# Changes to a nanobody against an Austropuccinia psidii DUF4219 protein

The target was the DUF4219 domain-containing protein from Austropuccinia psidii MF-1.

Target sequence: MNNNDQSNGLQKIIPILTDNNYLEWKLRMIIFLKQRRLYQYCLKQCVPGDGETQTPAVEAKVVDANVEACGIITNFLDSRMFSALITSEEITQNSFLLWNKVNERFASSLFNSKA

Starting nanobody, numbered sequentially along the chain: DVQLVESGGGLVQAGGSLRVSCAASGRTFSDYNFGWFRQAPGKEREFVAAIRNNGRTTYYADSVKGRFTISRDSAKNTVYLQMNSLKPEDTAVYYCAAYPATWIRRSYLESSYSYWGQGTQVTVSS

All structures and binding outcomes below were computed, not measured.

Mutant 1. R52K in CDR2 and S107N in CDR3 changed two binder residues that held target E59: R52 by a salt bridge, S107 by backbone and side-chain hydrogen bonds. R52 also lay against target P48. Versus the running best, the starting nanobody, this mutant was predicted to bind far worse. No reliable complex emerged. Both changes probably disturbed the geometry around target E59, though their effects could not be separated.

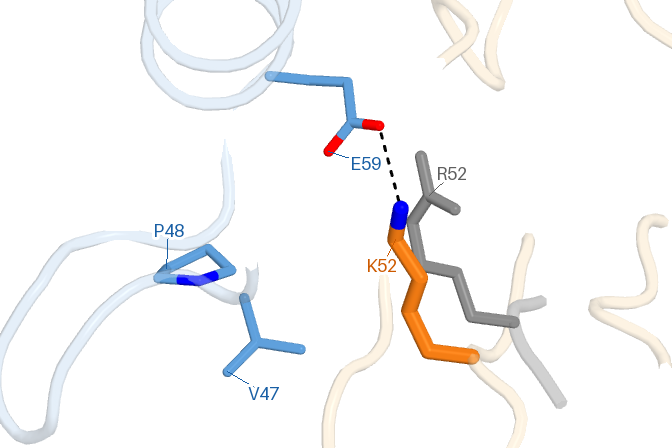
Binder R52K near target V47, P48 and E59, with the old side chain gray, the new one orange and target residues blue. In every panel, a dashed line is a polar contact in that particular model; only those that persist from model to model count as bonds in the text.

Mutant 2. R105S shortened a CDR3 arginine that formed a salt bridge with target E90 and a hydrogen bond to Q93. With R105S, the binder was predicted to grip the target worse. Its placement became uncertain, plausibly because a short, neutral serine could not replace those bonds.

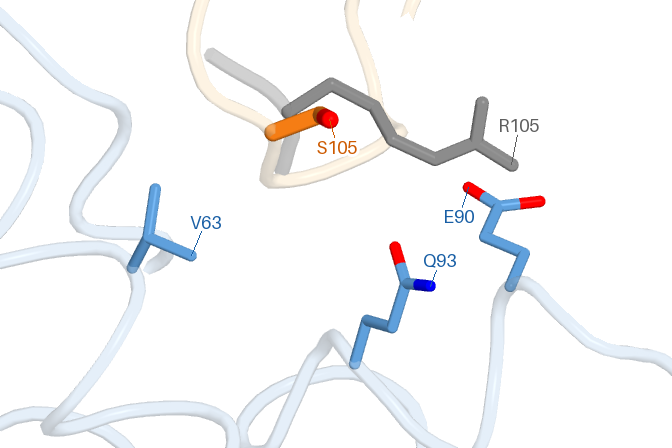
Binder R105S beside target V63, E90 and Q93.

Mutant 3. W103K, R105Y and R106N all fell in CDR3. W103 had rested on target E90, R105 had bonded to target E90 and Q93, and R106 had lain across target A60 and V63 while pairing with D64. Against the running best, the variant's predicted binding was weaker. It had no dependable pose to inspect, but removing an aromatic ring and both arginines likely suited this acidic surface poorly.

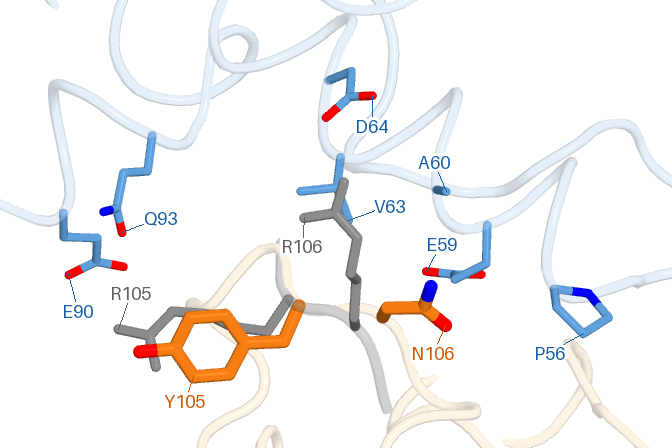
Binder R105Y and R106N among target A60, V63, D64, E90 and Q93.

Mutant 4. R56D reversed the charge of a CDR2 residue with no lasting target contact, and W103F shrank the CDR3 ring on target E90. Versus the running best, the pair was predicted to bind better, and both were carried forward. F103 met target E89 and E90, while D56 stayed out of contact. Binder T102 gained packing against target E90 and a backbone hydrogen bond to Q93, binder I104 reached target Q45, and binder R105 lost its bond to target Q93. CDR3 seemed to have settled more favorably, though neither change could be credited alone.

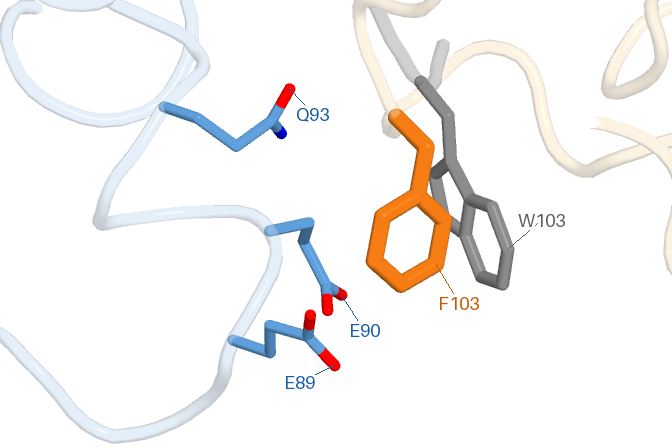
Binder W103F beside target E89, E90 and Q93.

Mutant 5. I104L altered a CDR3 residue nestled among target Q45, C46, V63, N66, Q93 and N94, with a backbone hydrogen bond to Q93. With I104L, the modelled grip was far worse. Leucine kept only target N66 and N94. Binder A101 and T102 lost their backbone bonds to target Q45 and Q93, respectively, although T102 gained a hydrogen bond to target E90. Leucine matches isoleucine in size but branches farther from the backbone, so this site apparently selected for shape.

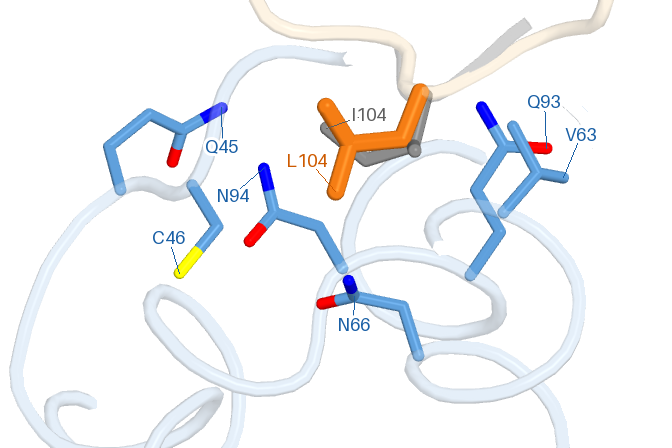
Binder I104L among target Q45, C46, V63, N66, Q93 and N94.

Mutant 6. N54S trimmed a CDR2 residue that only grazed target Q45. The variant and the running best were predicted to bind about the same, and the change was not kept. Serine made no consistent contact, suggesting that the asparagine had contributed little.

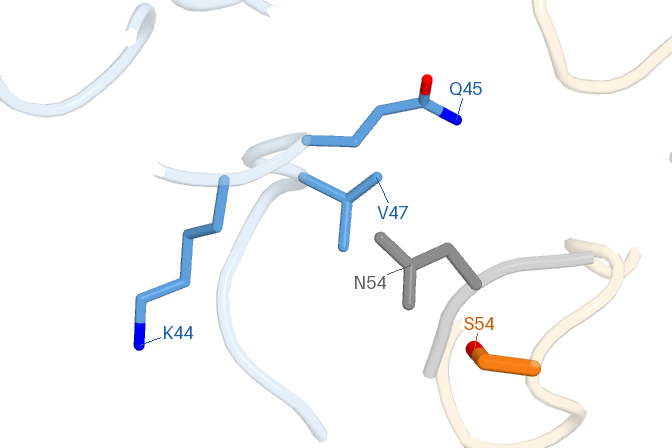
Binder N54S near target K44, Q45 and V47.

Mutant 7. R106Q neutralized the CDR3 arginine that covered target A60 and V63 and formed a salt bridge with D64. Versus the running best, R106Q was predicted to bind about equally well, and it was not adopted. Glutamine leaned on target E59 and A60. The salt bridge therefore seemed dispensable when a fairly long polar side chain still lay along the helix.

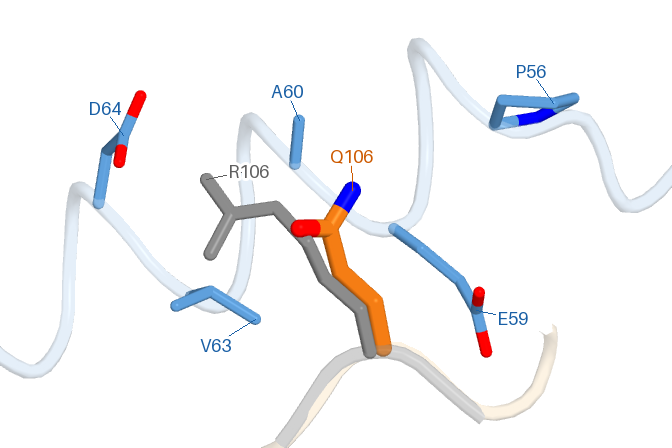
Binder R106Q beside target E59, A60, V63 and D64.

Mutant 8. R52M and N54S in CDR2 came with F103K in CDR3. R52 had contacted target C46 and paired with E59, N54 had brushed target Q45, and F103 had covered target E89 and E90. With these changes, the binder was expected to grip worse. M52 scarcely reached the arginine's partners, S54 made no stable contact, and K103 formed a salt bridge with target E90. Binder T58 gained a backbone bond to target Q54, but binder T102 and I104 lost theirs to target Q93. The new bonds apparently could not offset the losses in both loops.

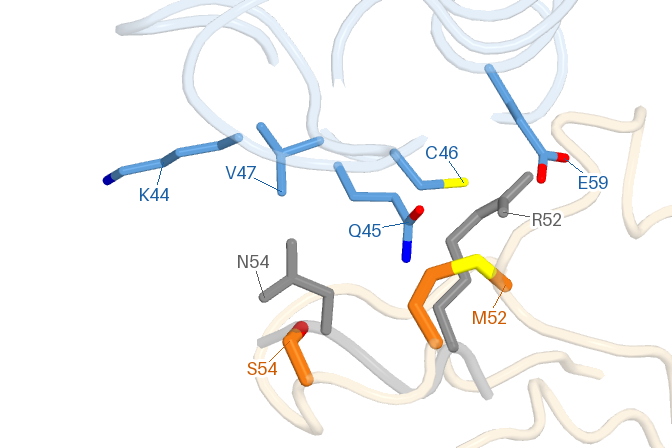
Binder R52M and N54S near target Q45, C46 and E59.

Mutant 9. T102S and R106F changed CDR3. T102 had touched target E90 and L97, with backbone bonds to Q93 and N94, while R106 had engaged target A60, V63 and D64. The variant's predicted binding was far weaker than that of the running best. Without a trustworthy pose, the cause remained open: threonine's lost methyl group, a rigid ring replacing the flexible arginine, or both.

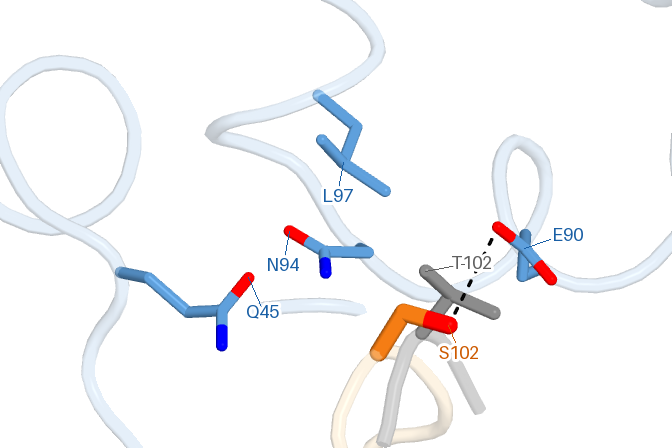
Binder T102S among target Q45, E90, N94 and L97.

Mutant 10. T58R in CDR2 was combined with F103W and S114D in CDR3. T58 had grazed target Q54, F103 had rested on target E89 and E90, and S114 had made no regular contact. Versus the running best, this mutant was predicted to bind better, and all three changes were kept. The restored tryptophan added target Q93 to its neighbors, while R58 still only grazed target Q54 and D114 stayed clear. The broader ring may have helped, but so may the altered charges.

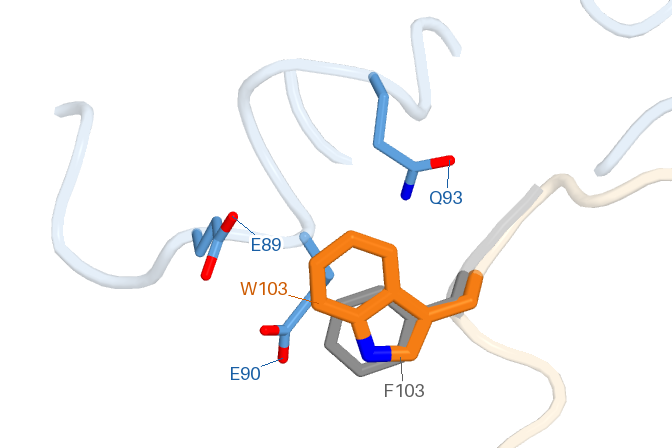
Binder F103W beside target E89, E90 and Q93.

Mutant 11. R106L and Y108L replaced the CDR3 arginine on target A60, V63 and D64 and the tyrosine on target P56. With both leucines, the binder was predicted to grip far worse. It could not be placed with confidence. Since glutamine had been tolerated at 106, lost charge alone was an unlikely cause; losing polarity there, or the ring against the proline, was more plausible.

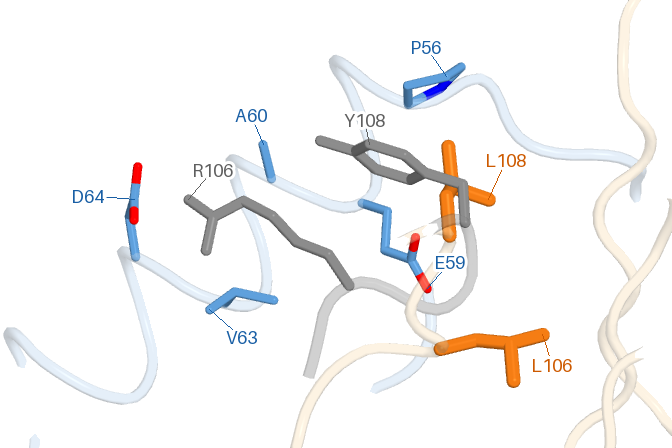
Binder R106L and Y108L, laid onto the earlier design's pose, near target P56, A60, V63 and D64.

Mutant 12. W103L removed the CDR3 ring that spanned target E89, E90 and Q93. Against the running best, the variant's computed binding was far weaker. Leucine retained target E89 and E90 but not Q93, and binder T102 traded its backbone bond to target Q93 for a hydrogen bond to E90. Phenylalanine had served with the same partners as leucine, so a flat aromatic face probably mattered for seating the loop.

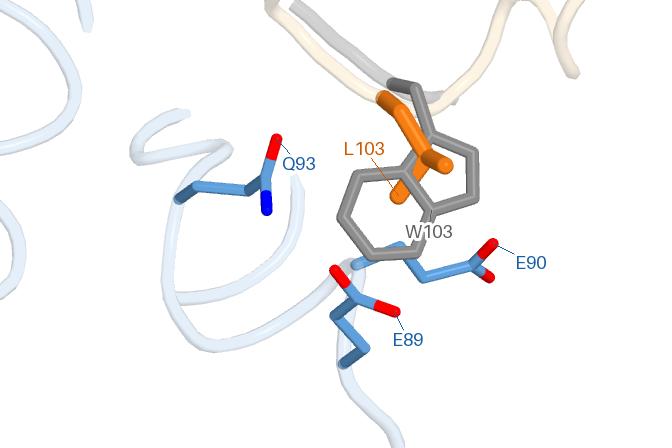
Binder W103L beside target E89, E90 and Q93.

Mutant 13. I104M, R105H and S107T altered CDR3. I104 had sat among target Q45, V63, N66, Q93 and N94, R105 by now only skimmed target E59 and V63, and S107 had hydrogen-bonded to target E59. Versus the running best, the mutant was predicted to bind far worse. T107 preserved the serine's bonds, and H105 and T102 gained hydrogen bonds to target Q93 and E90, respectively. However, M104 lost target Q45 and V63, R106 also left target V63, and backbone bonds from binder 101, 102 and 104 to target Q45 or Q93 disappeared. The resemblance to I104L pointed to methionine, without isolating it.

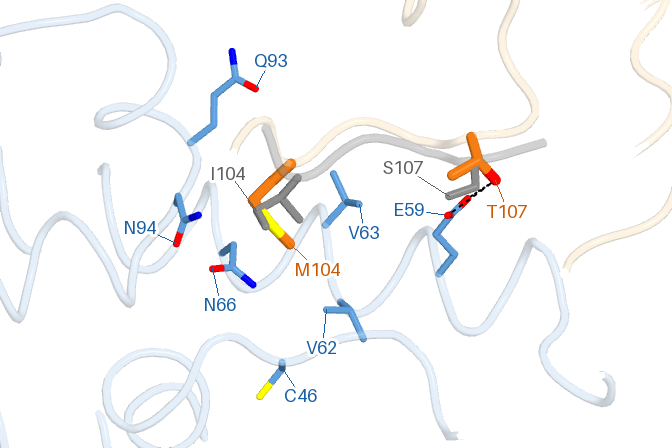
Binder I104M and S107T among target E59, V63, N66, Q93 and N94.

Mutant 14. T102I and R105T also fell in CDR3. T102 had touched target L97 and made backbone bonds to Q93 and N94, while R105 had lightly met target E59 and V63. With this pair, the modelled grip was far worse. I102 kept both backbone bonds and lay against target E90 instead of L97, and T105 remained marginal. These modest shifts did not explain so large a drop.

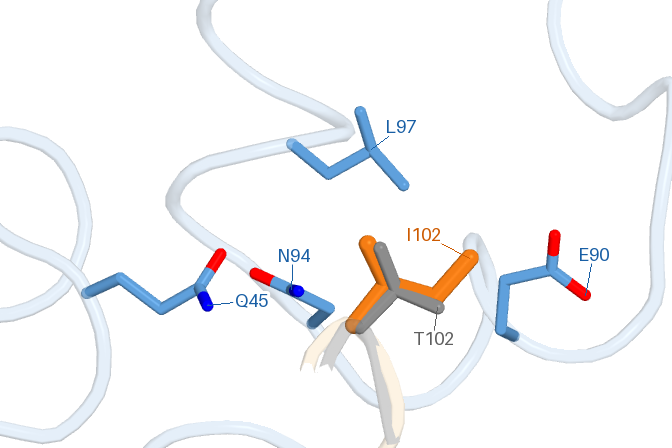
Binder T102I among target Q45, E90, N94 and L97.

Mutant 15. N54L in CDR2 accompanied R105G and S107I in CDR3. N54 had brushed target V47, R105 had skimmed target E59 and V63, and S107 had hydrogen-bonded to target E59. The variant was predicted to bind far more weakly than the running best. L54 settled against target Q45, but G105 and I107 hardly reached target E59, and the serine's bonds were gone. Losing the hydroxyl beside that carboxylate was a likely cause, and glycine may also have loosened the loop.

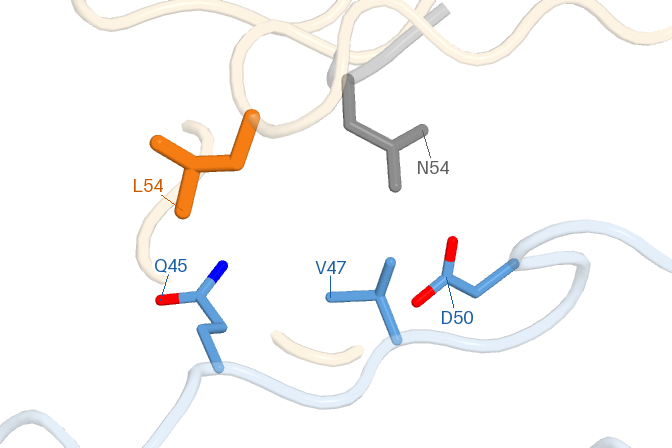
Binder N54L near target Q45, V47 and D50.

Mutant 16. Y59T replaced a CDR2 tyrosine that lay against target Q54 and E59. Versus the running best, Y59T was predicted to bind better, and it was kept. Threonine contacted target P56, and binder R58 gained a backbone-to-backbone hydrogen bond with target E52. The smaller side chain probably let the target loop lie closer along CDR2.

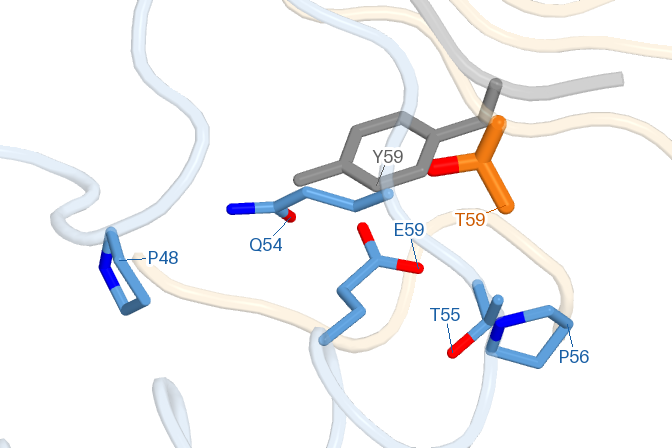
Binder Y59T near target Q54, T55, P56 and E59.

Mutant 16 was the best design overall, differing from the start by R56D, T58R, Y59T and S114D. It was predicted to bind far better than the starting nanobody, with a confidently modelled interface.

Final sequence: DVQLVESGGGLVQAGGSLRVSCAASGRTFSDYNFGWFRQAPGKEREFVAAIRNNGDTRTYADSVKGRFTISRDSAKNTVYLQMNSLKPEDTAVYYCAAYPATWIRRSYLESSYDYWGQGTQVTVSS

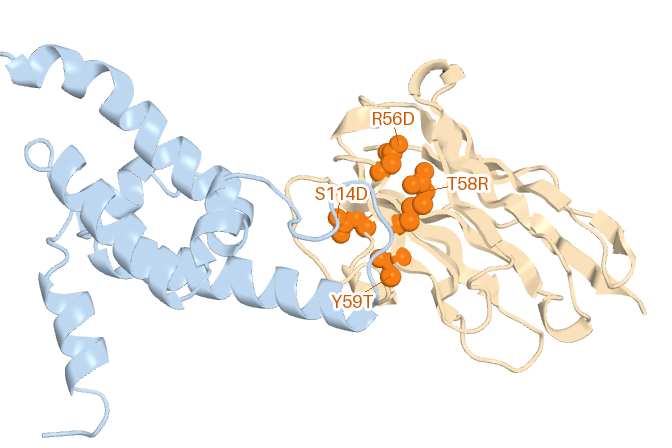
The final complex, with the target pale blue, the binder pale orange and side chains that differ from the start as orange spheres.

The predictions favored a CDR3 seated against target Q45, V63, N66, E89, E90, Q93 and N94. This called for isoleucine at binder 104 and an aromatic ring at 103; leucine alone at either position was very costly. Every mutant that lost the backbone bond from binder T102 to target Q93 fared worse. T102 and R105 were best left unchanged, although only R105 was changed alone, and only in the starting design.

Around target E59, the predictions favored arginine at binder 52, a small hydroxyl side chain at 107 and tyrosine at 108 against target P56, all on evidence from combined changes. Binder 106 accepted arginine or glutamine, whereas combinations placing a hydrophobic residue there did poorly. In CDR2, position 54 tolerated serine, and threonine was preferred to tyrosine at 59, apparently easing backbone pairing with the target loop from G51 to Q54. Above all, the predictions argued against reshaping binder 103 and 104 with other aliphatic side chains or removing the polar partners of target E59.